Student: The target is a VHS domain-containing protein from Protostomia: MAAIFGHGNPLATPVGQLIEQATDGLHATENWALYMEVCDVINETDEGPKDAVRAFRKRLSQNVGKNYTAVMYCLTCMESCVKNCGRRFHIQVANKDFLHDLIKIIGPKNDPPQVVQEKILSIIQTWADAFRGNAELKEVEKVYQELKQKGIEFPMTDLDNLAPIHTPARSVPESEQSHARSGSTRGAPPPGVVRGPSPAEPGATTLPAAGG

The starting minibinder is: GINLAGMEGLSKKERHKQIEKVYKKILEETFDQIEELSKKAAKTLDLIENKSDKMSKEELAFKQKLYKFYLFLIDFIQKMIPERYVEFKELMK

Modelled complex:
Amino acid sequence: MAAIFGHGNPLATPVGQLIEQATDGLHATENWALYMEVCDVINETDEGPKDAVRAFRKRLSQNVGKNYTAVMYCLTCMESCVKNCGRRFHIQVANKDFLHDLIKIIGPKNDPPQVVQEKILSIIQTWADAFRGNAELKEVEKVYQELKQKGIEFPMTDLDNLAPIHTPARSVPESEQSHARSGSTRGAPPPGVVRGPSPAEPGATTLPAAGG
Amino acid sequence: GINLAGMEGLSKKERHKQIEKVYKKILEETFDQIEELSKKAAKTLDLIENKSDKMSKEELAFKQKLYKFYLFLIDFIQKMIPERYVEFKELMK
């Protein structure tokens, strides 16, 4: 029985096709809406995280030395995914082989544009900072420290304030089972401490504390 | 930035026409993105406001974060519009 034909082409999966579309070097500029579509597919499917990283690896290998616009779109798409996907995707990018592929791009064999070099180093530094202390994601810190030991000079940047990276305990809304038992066993923050997404309006603070 | 690939060997006049074409495409793609992200934000807000009782606390927090990120991207992309115009004007000199 030949039920394994999908493993041969990383760009033939649903998320792989979308990543290929999103990272096309012919786009006149970054397409953030497509990157968010990629995030959605990763979050909504069981195979999405692994399929996405395989597709990113393929897109990078296809374009290094050839089309650095596509490489930059790929790196930007990956960043968007790390910011907007959860633990299942973070585990896949914190993989030694994948991180090695990123580092290989900036090695002497490829001689990539400076913007590509700075982007990859910024990514490694940002992910190392964001994932520090998470045992499942320790490979990023290891790679970061190895590069520092080799004398790699990381960009001096204030952390990019575009959006903080968040690694929720659950990376998909409906991974099943645990929903049926209700309630995370984690202590929820007190309702009054956590501001919902809507306290921004100045007039909203006129809520009567006495009346509720 | 403005994608300048394929403009080697063009006369100044031809290069300027191609830069104008790419710039117009950037504006079109930018507005298309704002429209698509706005649709995603509205759908997410509707889930937060009208389906929260069907979500775990973790799911709701994730949707709230996602909604904020859509709004952030829309604002970020809108702020890029004048930056692309400045870049375009420099390339047309």

Where do they meet?

Tutor: Two binder helices cover the target loop around Ala28 and the helix bearing Trp32, Ala33 and Met36. Binder Leu37, Tyr70, Leu73 and Ile77 supply hydrophobic packing, while binder Lys40 pairs with target Glu37 and Asp40. All structures and binding effects here are computed and await experimental testing.

Student: Binder Gln33 hydrogen-bonds to the backbone of target Glu30 and Trp32 and touches Asn31 and Ala33. What does Gln33→Asn do?

Tutor: It is predicted to strengthen binding greatly, and becomes the working design. Asn33 keeps those bonds and adds others to target Asn31 and the Ala33 backbone. The pose shifts, bringing binder Leu37 against target Trp32. The shorter amide probably fits the start of this target helix better.

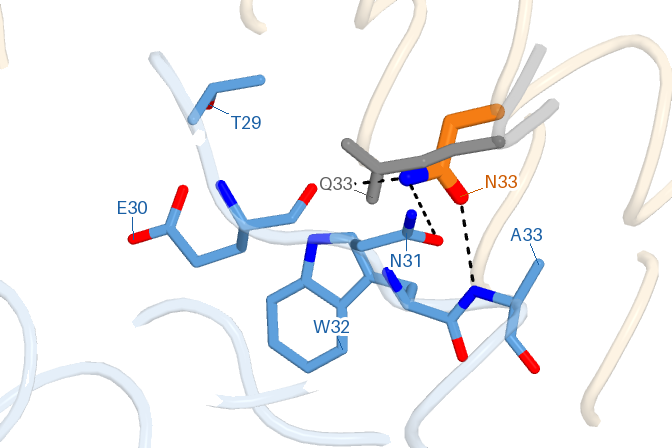
Gln33→Asn beside target Thr29 to Ala33, with the old side chain gray, the new orange and target residues blue. The close-ups each come from a single predicted structure, whose polar contacts are dashed; the discussion ignores those that don't recur across predictions.

Student: Binder Asn3 now hydrogen-bonds to target Thr69, and binder Leu73 rests against target Trp32 and Met36. What about Asn3→Thr/Leu73→Val?

Tutor: That mutant ranks far lower, with no reliable placement. Valine may fall short of the hydrophobic patch, though either change could be responsible.

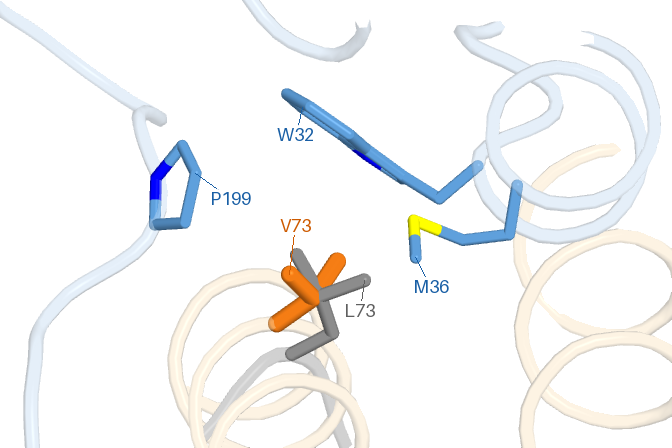
Leu73→Val overlaid on the earlier pose, with target Trp32, Met36 and Pro199.

Student: And Leu37→Ile, where leucine contacts target Trp32 and Ala33?

Tutor: It underperforms badly in silico, leaving the pose uncertain. Isoleucine is equally large but branches nearer the backbone, so shape likely matters here.

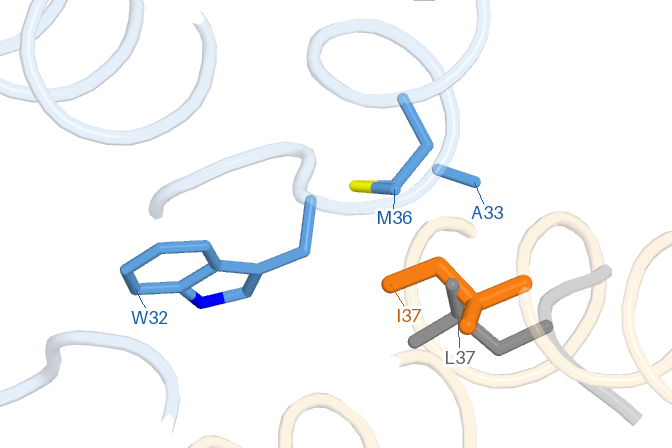
Leu37→Ile overlaid on the earlier pose, with target Trp32, Ala33 and Met36.

Student: Binder Glu58 only grazes target Arg181. How does Glu58→Tyr fare?

Tutor: Predicted binding weakens sharply. The pose shifts and tyrosine finds no lasting partner, but the contacts don't explain so large a loss.

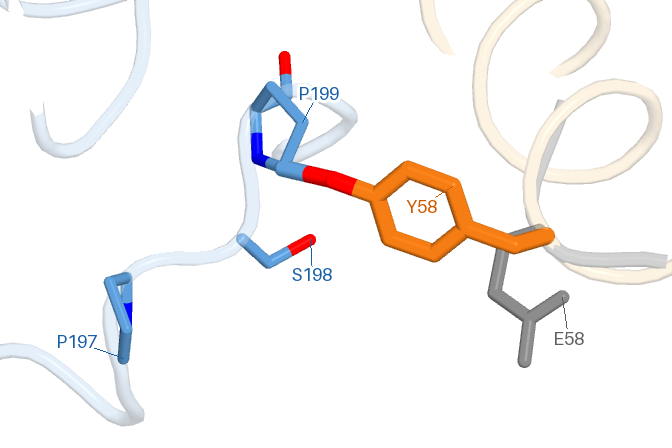
Glu58→Tyr near target Pro197 to Pro199, with the old binder superposed on the new pose.

Student: What about Ile74→Val, at a position without stable target contact?

Tutor: It ranks far lower, and no dependable complex emerges. Isoleucine may support the binder's own fold.

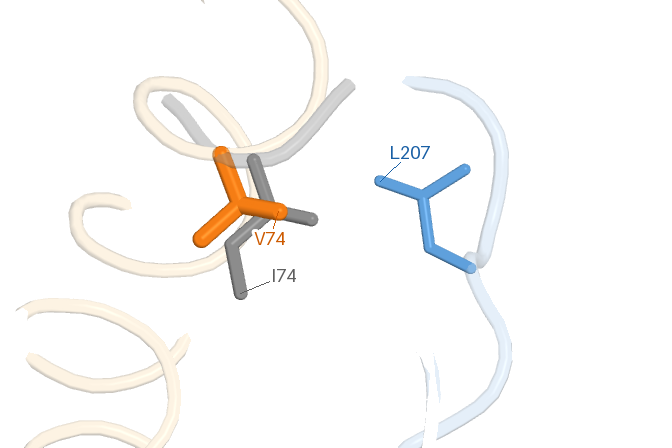
Ile74→Val overlaid on the earlier pose, with target Leu207.

Student: Binder Lys68 lies against target Pro202. What follows from Lys68→Tyr?

Tutor: Binding is predicted to weaken greatly. The placement is too uncertain to suggest why.

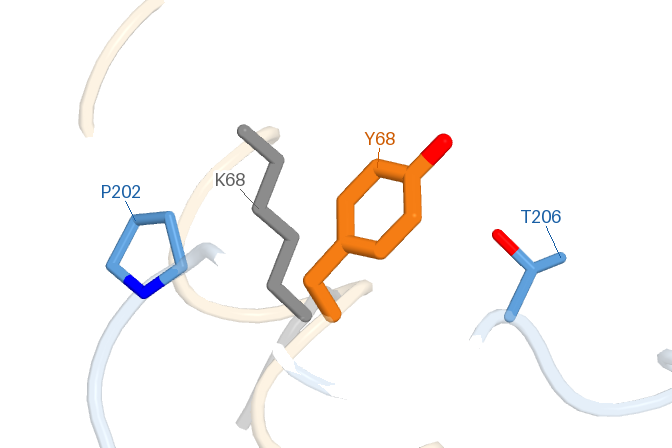
Lys68→Tyr overlaid on the earlier pose, with target Pro202 and Thr206.

Student: And Leu71→Lys, where leucine just brushes target Leu207?

Tutor: This ranks far below the working design, without a trustworthy pose. A charge here might disturb packing within the binder.

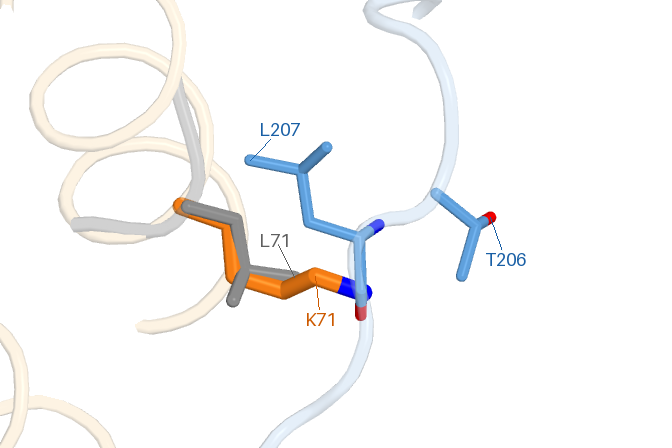
Leu71→Lys overlaid on the earlier pose, with target Thr206 and Leu207.

Student: In Thr30→Asn/Leu73→Ala, the threonine skims target Thr29 and the leucine meets target Trp32 and Met36. What happens?

Tutor: The pair underperforms heavily in silico and has no convincing pose. Both mutants that shorten Leu73 suggest its bulk matters, though neither isolates it.

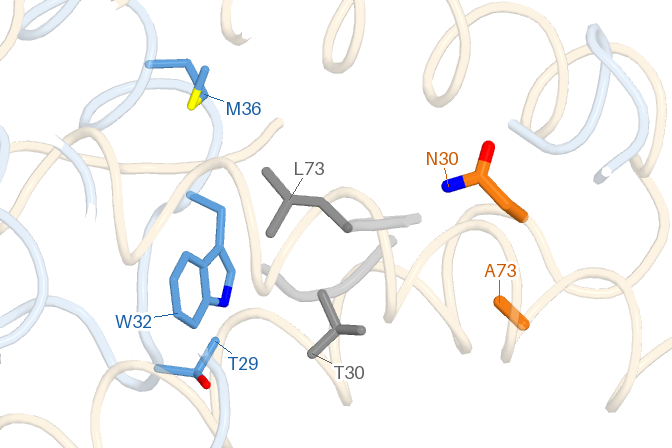
Thr30→Asn/Leu73→Ala overlaid on the earlier pose, with target Thr29, Trp32 and Met36.

Student: Binder Phe69 contacts target Met36, Asn84 and Pro199, and binder Phe76 contacts target Pro197. How about Phe69→Tyr/Phe76→Lys?

Tutor: It ranks higher, and both changes enter the working design. In a different pose, Tyr69 retains target Met36 and Asn84, while Lys76 lies against target Trp32. Tyrosine may suit a partly polar edge, and lysine's long chain can lie along an aromatic ring, but the credit cannot be divided.

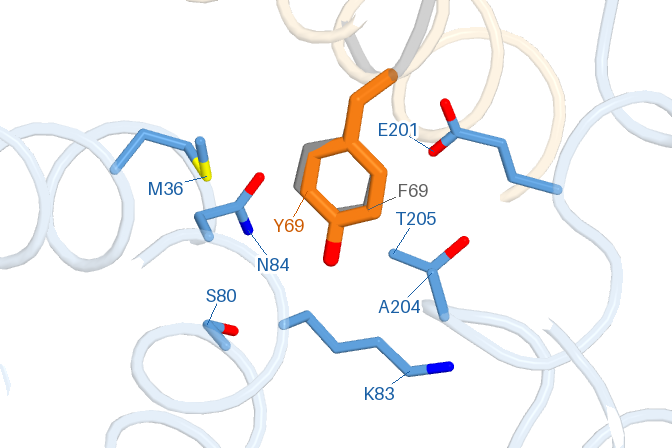
Phe69→Tyr near target Met36, Ser80, Lys83 and Asn84, with the old binder superposed on the new pose.

Student: Binder Lys13 has no regular partner on the target. What does Lys13→Gly do?

Tutor: The ranking is about level, so Lys13 stays. The pose differs, but glycine also makes no lasting contact, which may explain the tolerance.

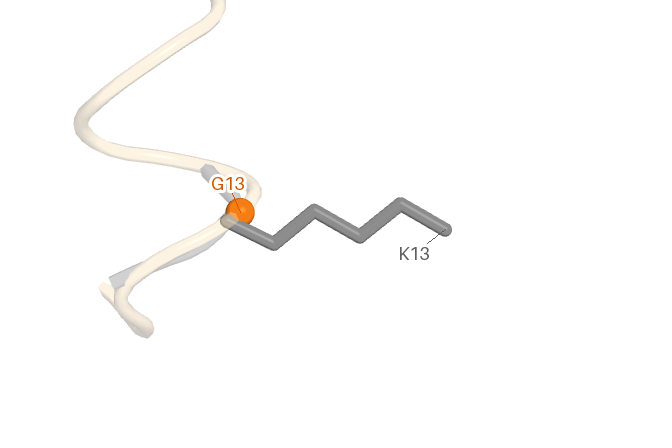
Lys13→Gly, with the old binder superposed on the new pose and no target residue nearby.

Student: And Gln64→Ile/Arg84→Thr? Neither original residue holds the target in the working design.

Tutor: Predicted binding is essentially unchanged, and neither change is kept. The pose shifts, with both replacements still disengaged.

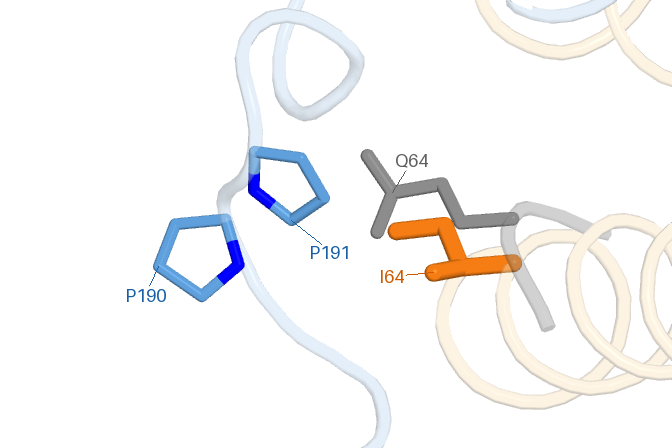
Gln64→Ile with target Pro190 and Pro191.

Student: Binder Tyr69 sits against target Met36 and Asn84, while binder Lys79 has no stable contact. What about Tyr69→Leu/Lys79→Ser?

Tutor: It ranks far lower. The binder sits differently, and Leu69 merely grazes target Leu159. Losing the ring's packing is a plausible cause, though Ser79 could contribute.

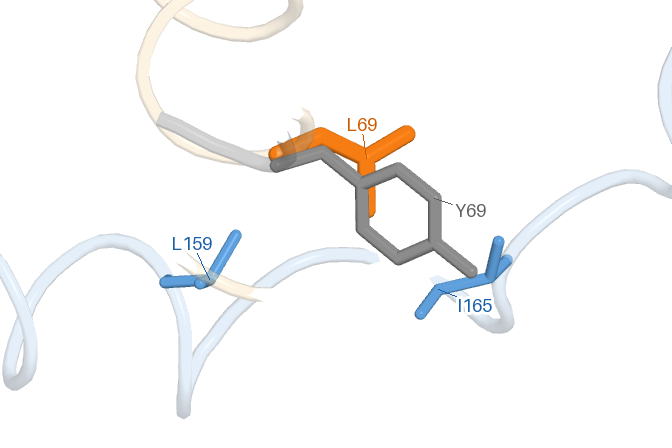
Tyr69→Leu near target Leu159 and Ile165, with the old binder superposed on the new pose.

Student: Binder Glu29 touches target His27 and Ala28 and hydrogen-bonds to the backbone of Ala28 and Thr29. What if it changes alongside that tyrosine, in Glu29→Val/Tyr69→Arg?

Tutor: That is predicted to weaken binding greatly. In a different pose, Val29 touches target Thr29 without those hydrogen bonds. Arg69 keeps target Asn84 but loses Met36 and approaches the positive Lys83. Lost bonds, lost packing and repulsion could all contribute.

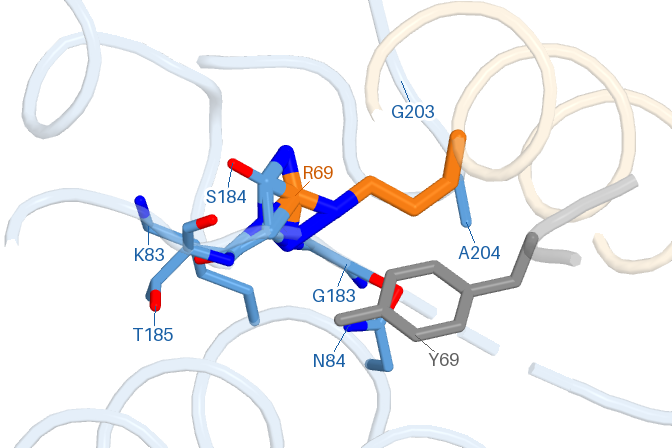
Tyr69→Arg with target residues including Lys83 and Asn84.

Student: Binder Lys68 now lightly touches target His179. How does Lys68→Phe compare?

Tutor: It ranks about the same and is not adopted. The pose shifts and the ring has no consistent partner. Tyrosine's earlier cost here may reflect that design's different pose or the hydroxyl, more than the ring itself.

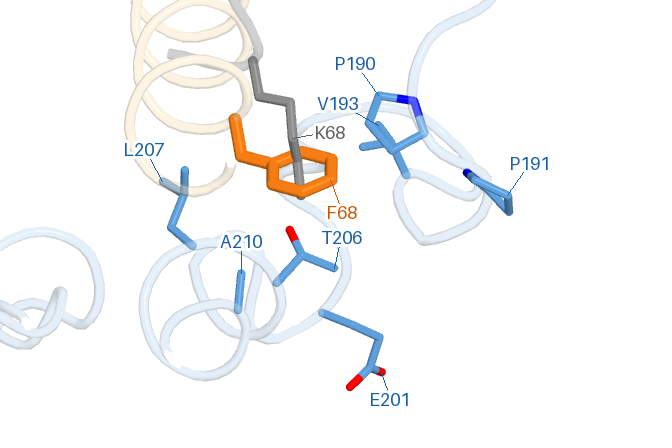
Lys68→Phe with target residues including Pro190, Pro191 and Val193.

Student: What of Asp75→Tyr/Arg84→Ser, both at positions lacking persistent target contact?

Tutor: It underperforms in silico. The pose differs, yet neither new residue engages the target, so their contacts offer no explanation.

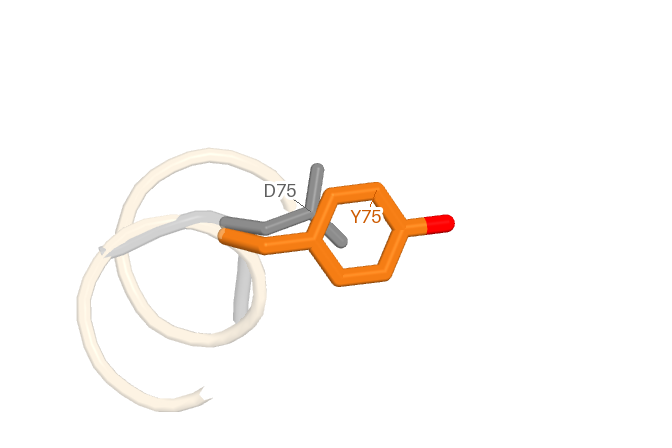
Asp75→Tyr, with the old binder superposed on the new pose and no target residue nearby.

Student: Binder Asn33 hydrogen-bonds to target Asn31 and the Trp32 backbone. What about Asn33→Ser/Asp75→Gly, which also replaces that unengaged aspartate?

Tutor: This mutant ranks lower. In its different pose, Ser33 only brushes target Asn31, Trp32 and Ala33, and Gly75 has no stable contact. Serine is probably too short to keep the bonds, and glycine may also loosen the binder's helix.

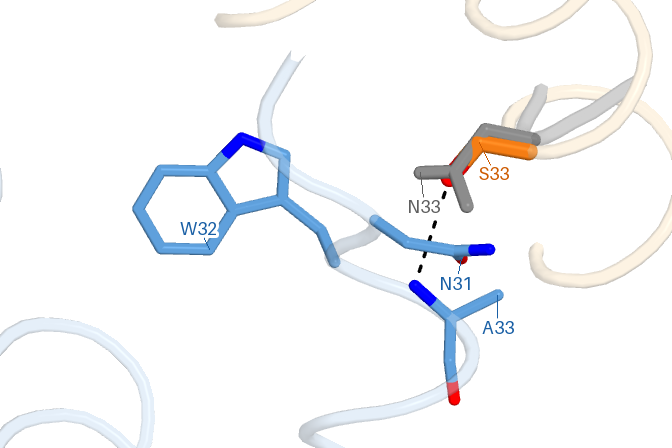
Asn33→Ser near target Asn31, Trp32 and Ala33, with the old binder superposed on the new pose.

Student: And Lys68→His, given lysine's faint contact with target His179?

Tutor: Predicted binding holds about level, so lysine remains. The pose shifts and histidine finds no firm partner, suggesting this position contributes little in the working design.

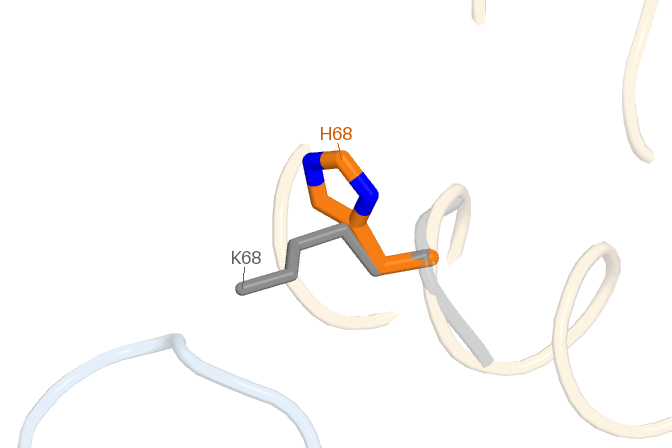
Lys68→His, with the old binder superposed on the new pose and no target residue nearby.

Student: Binder Phe62 skims target Asn43 and Asn84. What does Phe62→His do?

Tutor: It performs comparably in silico and is not carried forward. With a shift in pose, His62 settles against target His166 and Pro168, apparently trading contacts without net benefit.

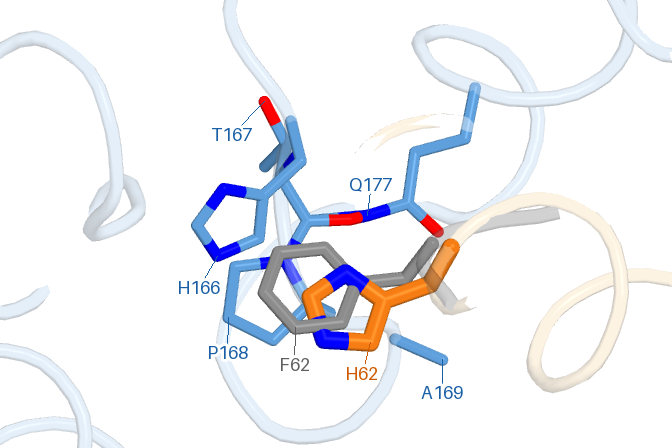
Phe62→His near target His166 and Pro168, with the old binder superposed on the new pose.

Student: Which design comes out best overall?

Tutor: The one carrying Gln33→Asn/Phe69→Tyr/Phe76→Lys, which ranks far above the start and has a confidently predicted interface: GINLAGMEGLSKKERHKQIEKVYKKILEETFDNIEELSKKAAKTLDLIENKSDKMSKEELAFKQKLYKYYLFLIDKIQKMIPERYVEFKELMK

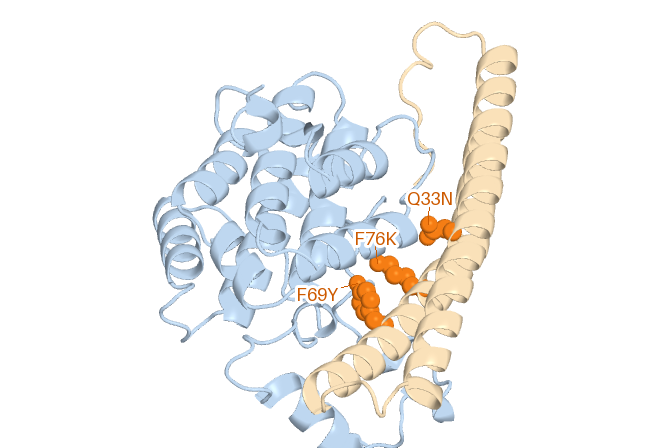
The final complex, with the target pale blue, the binder pale orange and side chains differing from the start as orange spheres.

Student: So what does this target want from a binder?

Tutor: The predictions favor hydrogen bonding beside a hydrophobic patch. The clearest preference is a short amide at binder position 33, bonding to target Asn31 and the Trp32 backbone. Binder Glu29 holds the neighboring loop's backbone, and binder Lys40 pairs with target Glu37.

Over target Trp32 and Met36, they favor leucines at binder positions 37 and 73, accompanied by Tyr70 and Ile77. They also favor an aromatic ring at binder position 69, with Tyr69 and Lys76 supported only as a pair.

They disfavor isoleucine at 37 and, judging from paired changes, smaller residues at 73, serine at 33, valine at 29, and leucine or arginine at 69. Binder Glu58, Leu71 and Ile74 also look worth preserving, since even positions with little target contact can be costly to change in the models.